The target is an SH3b domain-containing protein from Hyphomicrobiales.

Target sequence: MTATRLGLLTAALATCLLSTPAFAQNRCAVTDPTGTPLNIRETPNGEIIGRVSNGAGIRVMNTSFDERGRPWALISPRGRNHVVGWVYREFVSCY

Starting nanobody (VHH), numbered sequentially along the chain: QVQLQESGGGLVQAGGSLRLSCAASGRTSSTTNYGWYRQAPGKEREFVATIFRGGSTDYADSVKGRFTISRDNAKNTVYLQMNSLKPEDTAVYYCAAIEPSVEFVLPEFNLPDEYWGQGTQVTVSS

All structures and binding outcomes described here are computed predictions, and none is a measurement.

## Variant 1: position 58

The first mutation, Asp58→Ala, replaces a residue in the binder's CDR2 loop that rests against target Trp86. According to the model, it appears to boost binding greatly over the starting design. Ala58 contacts target Leu74, while binder Phe47 reaches target Met61 and binder Asp61 hydrogen-bonds to target Asn62. Removing a charge from this hydrophobic patch probably lowers the cost of shedding water. This variant becomes the reference, the design on which later mutations are made and judged.

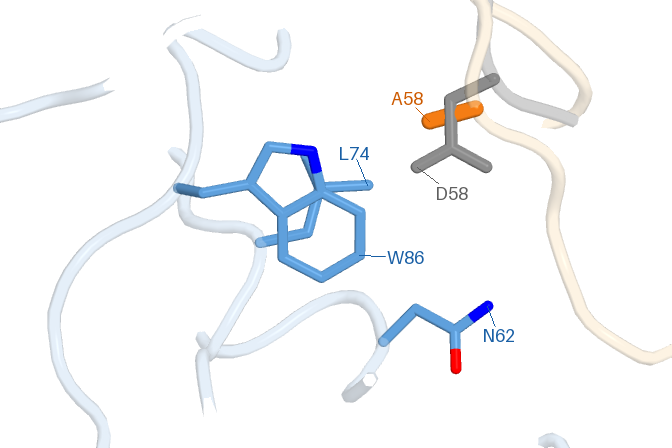
Asp58→Ala, with the old side chain in gray, the new one in orange, and target Asn62, Leu74 and Trp86 in blue. Throughout, dashed lines are the polar contacts of just the one model drawn; some don't hold up in repeat predictions, and the text doesn't count them.

## Variant 2: position 103

Glu103→Ser shortens a CDR3 residue that only grazes target Arg51 in the reference. The prediction, in short, is likely no change in binding. Serine brushes target Gly50 and Arg51, and the acid seems to have contributed little. The reference stands.

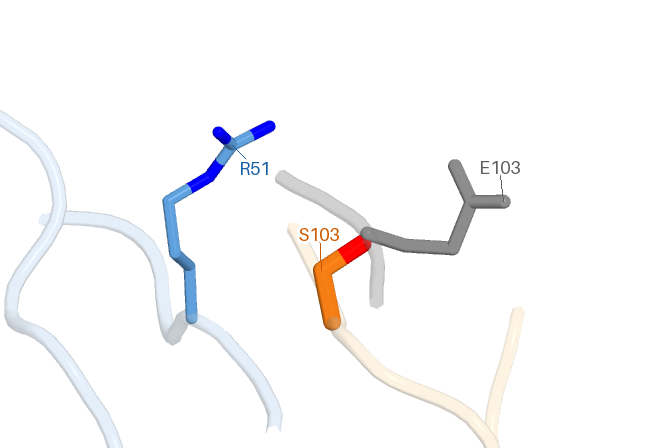
Glu103→Ser beside target Arg51.

## Variant 3: position 102

Val102→Pro alters a residue in marginal contact with target Gly50 and Arg51. For this binder, the mutation is predicted to be binding-neutral. Proline forms a main-chain hydrogen bond with target Arg51, apparently without net benefit, and is not kept.

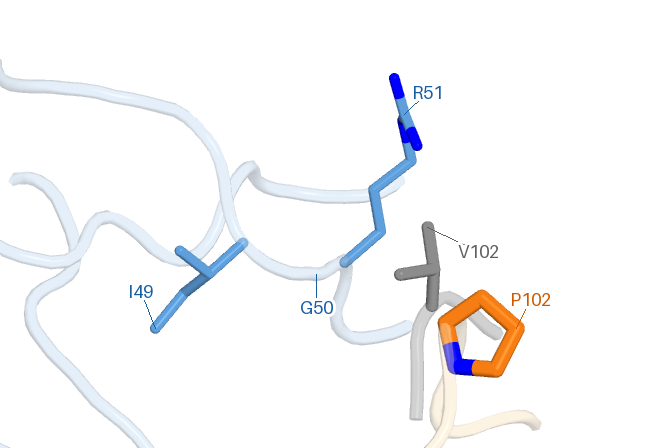
Val102→Pro near target Ile49, Gly50 and Arg51.

## Variant 4: positions 54 and 55

Gly54→Ser/Gly55→Tyr replaces two CDR2 glycines whose backbones hydrogen-bond to target Glu42. In the modelled complex, the variant binds about as favorably as the reference. Ser54 adds a side-chain bond to Glu42, but Tyr55 scarcely reaches it, so gain and loss may cancel. Both glycines stay.

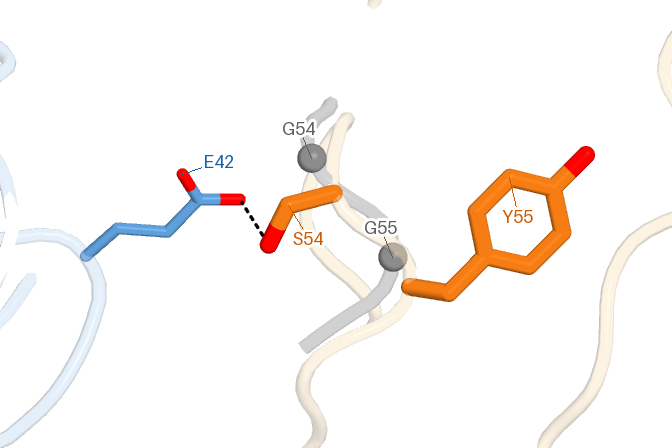
Gly54→Ser/Gly55→Tyr around target Glu42.

## Variant 5: position 100

Pro100→Phe puts an aromatic ring at a CDR3 position with no stable target contact. By the model's account, it appears to be neutral. The ring lies against target Ile49, a contact that seems insufficient alone, and the reference is unchanged.

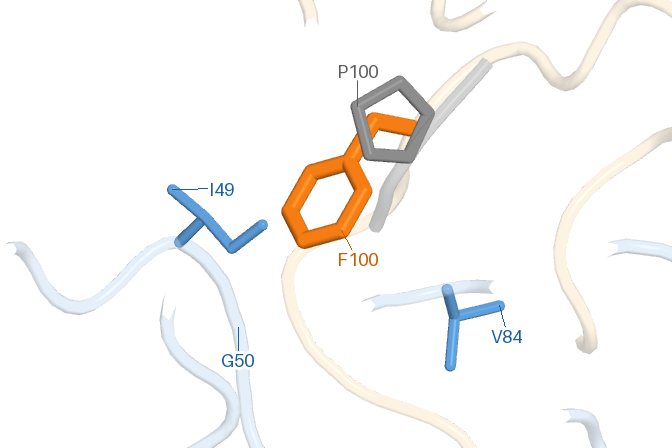
Pro100→Phe with target Ile49, Gly50 and Val84.

## Variant 6: positions 98, 102 and 103

Ile98→Leu/Val102→Pro/Glu103→Ser changes a residue packed against target His82 and two that skim target Arg51. The computed verdict is likely better binding. Leu98 contacts target Val84 as well as His82, whereas Pro102 has no stable contact and Ser103 remains peripheral. Leucine branches farther from the backbone than isoleucine, which may extend its reach. The other two mutations are neutral singly, but Leu98 is never tested alone, so the gain belongs to the combination. All three enter the reference.

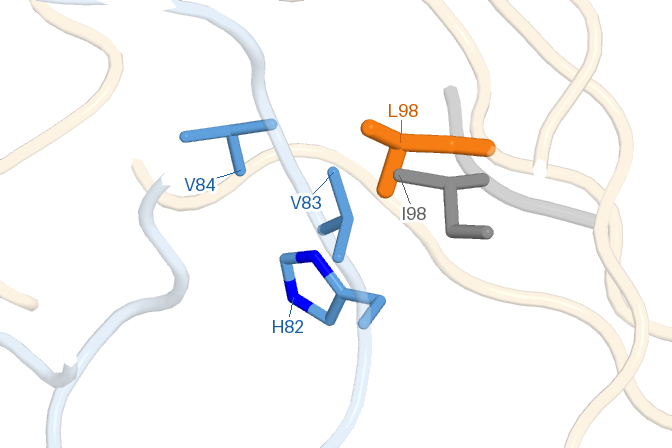
Ile98→Leu beside target His82, Val83 and Val84.

## Variant 7: positions 58, 103 and 106

In Ala58→Trp/Ser103→Gln/Leu106→Trp, the outgoing alanine contacts target Leu74 and the serine grazes target Arg51. Leu106 now sits against target Val52 and Pro77, its backbone paired with those of target Arg51 and Ser53. For this binder, the set is expected to hinder binding severely. Trp58 leaves Leu74 for target Thr43, Pro44 and Trp86, Gln103 has no stable partner, and Trp106 keeps the leucine's contacts while adding target Ile58. The bulky rings may strain the fit, although the contacts do not explain the loss. The variant is dropped.

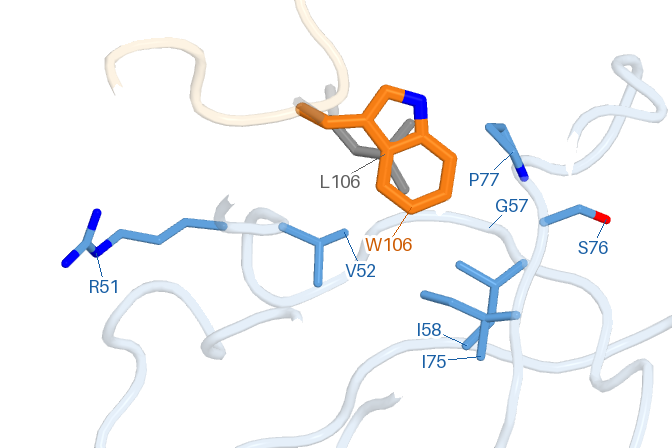
Leu106→Trp among target Arg51, Val52, Ile58 and Pro77.

## Variant 8: position 52

Phe52→Leu removes a CDR2 ring lying across target Glu42, Ile49 and Gly85. In simulations of the complex, the variant is predicted to bind far less favorably than the reference. Of those partners, leucine retains only Glu42. A broad, flat ring probably covers the surface left open by the target's glycine in a way that leucine cannot. Phe52 stays.

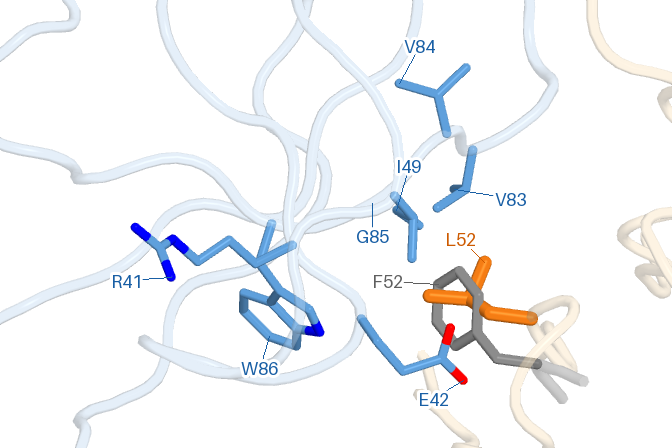
Phe52→Leu facing target Glu42, Ile49, Gly85 and their neighbors.

## Variant 9: positions 56, 103 and 104

Ser56→Asn/Ser103→Glu/Phe104→Asp changes a hydrogen-bond partner of target Glu42 and two residues lightly touching target Arg51. According to the calculation, the combination appears to be neutral. Asn56 still bonds to Glu42, Glu103 makes no lasting contact, and Asp104 gains a salt bridge and a backbone bond with Arg51. The new ion pair may only repay its desolvation cost. The reference is retained.

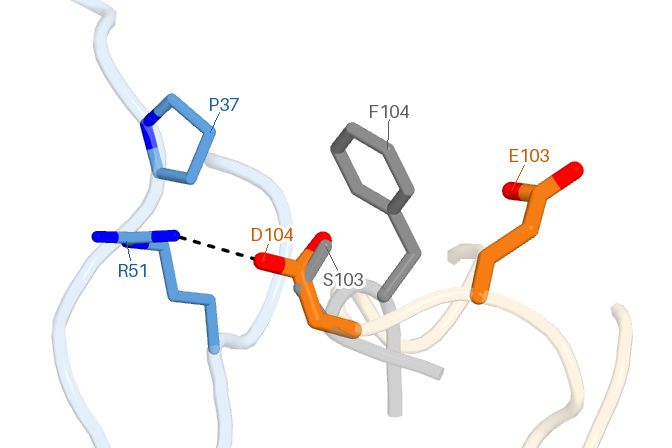
Ser103→Glu/Phe104→Asp near target Pro37 and Arg51.

## Variant 10: positions 98 and 106

Leu98→Ile/Leu106→Met exchanges the leucine on target His82 and Val84 and the one on target Val52 and Pro77. In brief, the model points to worse binding. Ile98 loses Val84, and Met106 gives up both the close packing and the backbone bonds to target Arg51 and Ser53. Either loss could be responsible, and both suggest that shape matters beyond hydrophobicity. The leucines are kept.

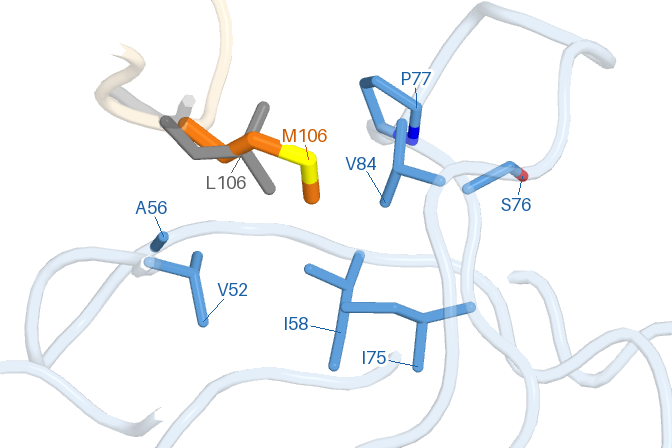
Leu106→Met near target Val52, Ala56, Ile58 and Pro77.

## Variant 11: position 100

Pro100→Phe is now made in the Leu98-containing reference, where the proline still lacks a stable target contact. For this binder, it is computed to be binding-neutral. The ring settles on target Val84 rather than Ile49, again seemingly too limited a contact to matter, and is not adopted.

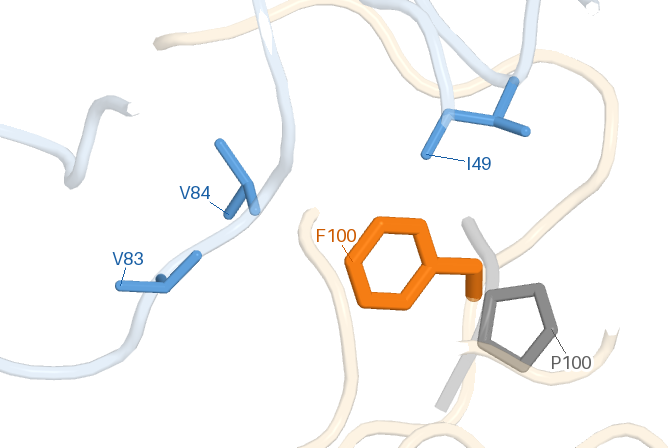
Pro100→Phe with target Ile49, Val83 and Val84.

## Variant 12: positions 52, 59 and 107

Phe52→His/Tyr59→Leu/Pro107→Ser alters the ring on target Glu42, Ile49 and Gly85, a residue whose backbone bonds to target Asn62, and a proline grazing target Ser53. The modelled variant binds much less favorably than the reference and is set aside. His52 loses Gly85, and binder Gly54 loses its bond to target Glu42, while Leu59 and Ser107 preserve their predecessors' contacts. The smaller, more polar ring is a plausible cause, consistent with Phe52→Leu, though it is not isolated here.

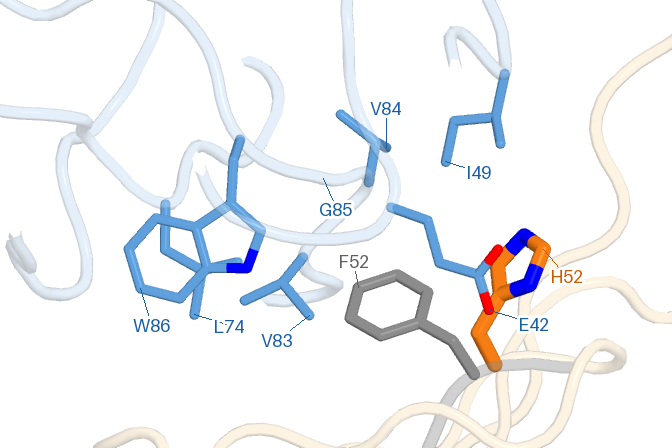
Phe52→His facing target Glu42, Ile49, Gly85 and their neighbors.

## Variant 13: positions 55 and 106

Gly55→Ala/Leu106→Phe enlarges a glycine now only brushing target Glu42 and the leucine against target Val52 and Pro77. In the prediction, the pair appears to compromise binding. Both positions keep their contacts, leaving the result unexplained. A salt bridge from binder Glu44 to target Arg59 disappears, but it also does so in neutral variants. The reference stands.

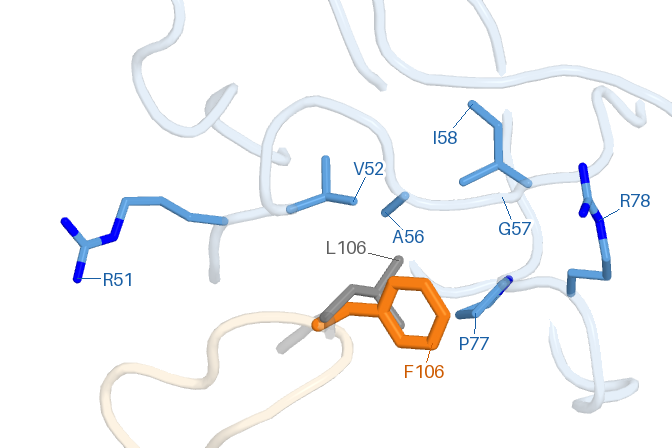
Leu106→Phe among target Arg51, Val52, Ile58 and Pro77.

## Variant 14: positions 59, 98 and 103

In Tyr59→Leu/Leu98→Ala/Ser103→Gly, the original residues respectively bond to target Asn62, cover target His82 and Val84, and skim target Arg51. The computed outcome is likely worse binding. Leu59 preserves the backbone bond, but Ala98 falls short of Val84 and Gly103 has no stable contact. Lost packing at position 98 would agree with variant 10, although glycine may also loosen the loop. None of the mutations is kept.

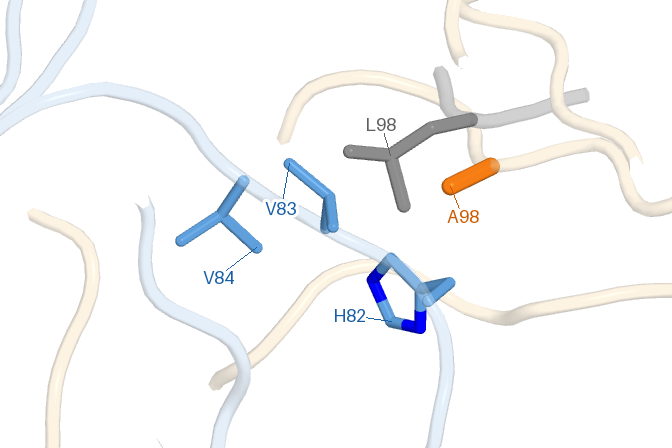
Leu98→Ala beside target His82, Val83 and Val84.

## Variant 15: positions 100 and 107

Pro100→Phe/Pro107→Ser replaces two CDR3 prolines, the first without a stable contact and the second just reaching target Ser53. For this binder, the pair is predicted to help binding. Phe100 now spans target Ile49, Gly50 and Val84, and binder Arg53 also settles against target Ile49, while Ser107 stays peripheral. Because Phe100 alone is neutral in the same background, removing Pro107 may let the loop seat the ring more fully. Both mutations join the reference.

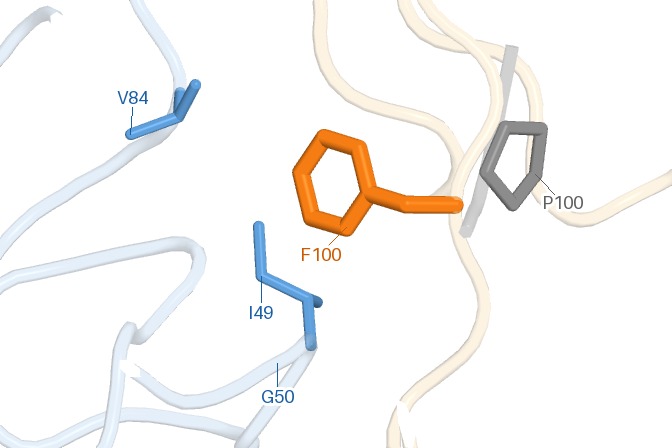
Pro100→Phe with target Ile49, Gly50 and Val84.

## Variant 16: positions 56, 100 and 101

Ser56→Arg/Phe100→Val/Ser101→Phe changes the serine bonded to target Glu42, the ring across target Ile49, Gly50 and Val84, and a serine at that patch's edge. In simulation, the variant is predicted to bind less favorably than the reference. Arg56 lies against target Glu42 and Thr43 but loses the side-chain hydrogen bond and forms no salt bridge. Val100 and Phe101 merely graze target Ile49 and Gly50, suggesting that a ring one position along cannot replace Phe100. The variant is discarded.

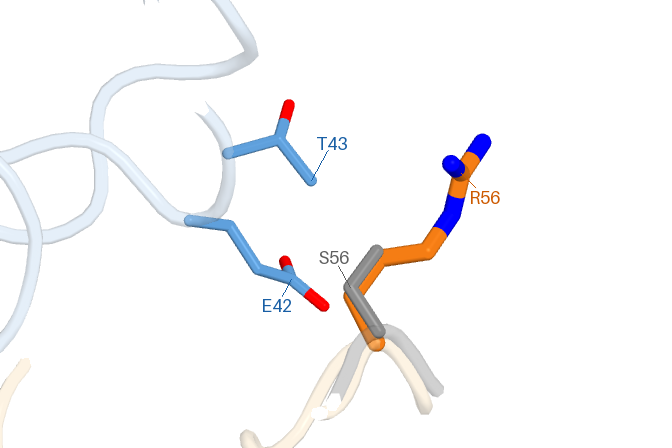
Ser56→Arg beside target Glu42 and Thr43.

## Variant 17: positions 33, 53 and 102

Asn33→Ile/Arg53→Leu/Pro102→Phe involves all three CDRs. Arg53 rests on target Ile49, which the other two touch only lightly. According to the model, the set appears to weaken binding. Leu53 loses Ile49, Ile33 only brushes target Val83 and Val84, and Phe102 finds no stable partner. The added hydrophobic surface probably remains largely unburied, and the reference is unchanged.

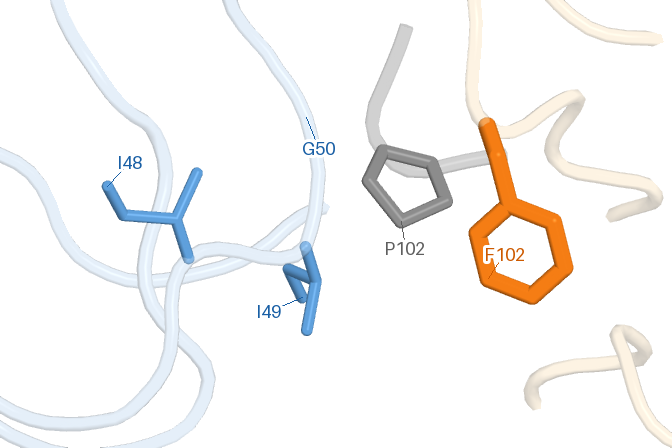
Pro102→Phe near target Ile48, Ile49 and Gly50.

## Variant 18: positions 105, 106 and 114

Val105→Leu/Leu106→Asp/Glu114→Thr alters three CDR3 contacts. Val105 lies on target Pro37 and Arg51 through Ser53, Leu106 on target Val52 and Pro77, and Glu114 pairs with target Arg80 and His82. The prediction is likely much worse binding. Leu105 disengages, Asp106 loses the packing and backbone bonds, and Thr114 keeps only a hydrogen bond to His82. A carboxylate at the hydrophobic site of Leu106 plausibly displaces the segment, although the individual effects are unresolved. The variant is dropped.

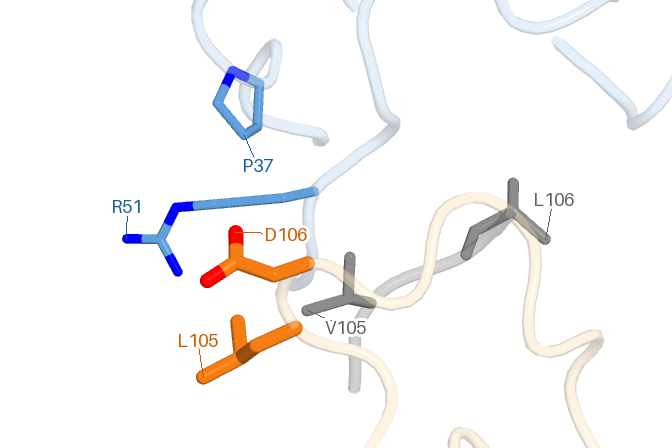
Val105→Leu/Leu106→Asp near target Pro37 and Arg51, with the old binder superimposed on the new pose.

## Variant 19: positions 58 and 114

Ala58→Val/Glu114→Gln changes the alanine on target Leu74 and Trp86 and the glutamate engaging target Arg80 and His82. For this binder, the pair is modelled as binding-neutral. Val58 keeps both contacts, and Gln114 holds His82 without the Arg80 salt bridge. That charge therefore seems dispensable, unless the two mutations offset each other. The reference is retained.

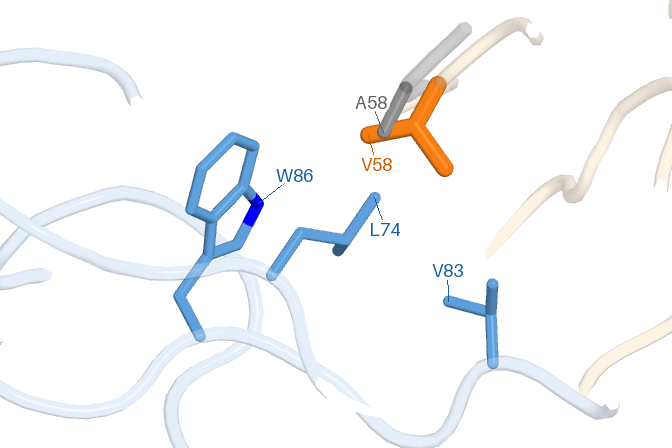
Ala58→Val beside target Leu74, Val83 and Trp86.

## The resulting design and the target's preferences

The best design is variant 15, which carries Asp58→Ala/Ile98→Leu/Pro100→Phe/Val102→Pro/Glu103→Ser/Pro107→Ser. It is predicted to bind far better than the starting nanobody, through a confidently modelled interface.

Final sequence: QVQLQESGGGLVQAGGSLRLSCAASGRTSSTTNYGWYRQAPGKEREFVATIFRGGSTAYADSVKGRFTISRDNAKNTVYLQMNSLKPEDTAVYYCAALEFSPSFVLSEFNLPDEYWGQGTQVTVSS

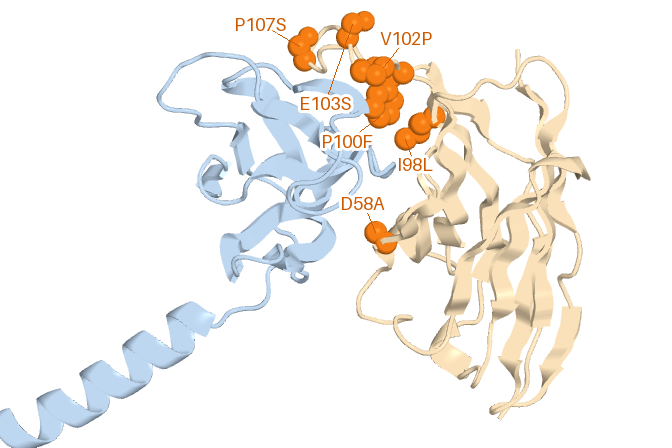
The final complex, with the target in pale blue, the binder in pale orange, and side chains that differ from the start as orange spheres.

In CDR2, the predictions favor a small, nonpolar residue at position 58 against target Leu74 and Trp86, and phenylalanine at 52 across target Ile49 and Gly85. These preferences are the best supported, since single mutations isolate both. Binder residues 54 to 56 supply hydrogen bonds to target Glu42, while framework Tyr37 and Phe47 flank target Val83.

In CDR3, where the evidence comes mostly from combinations, the models favor leucine at 98 to reach target His82 and Val84, and phenylalanine at 100 when accompanied by serine at 107. They also favor leucine at 106, its side chain on target Val52 and Pro77 and its backbone paired with target Arg51 and Ser53. Salt bridges appear to count for little. The changes to avoid, on these predictions, are an acid at 58 and a smaller side chain at 52, and, less certainly, tryptophan at 58 or a charged, bulkier or more flexible replacement for Leu106.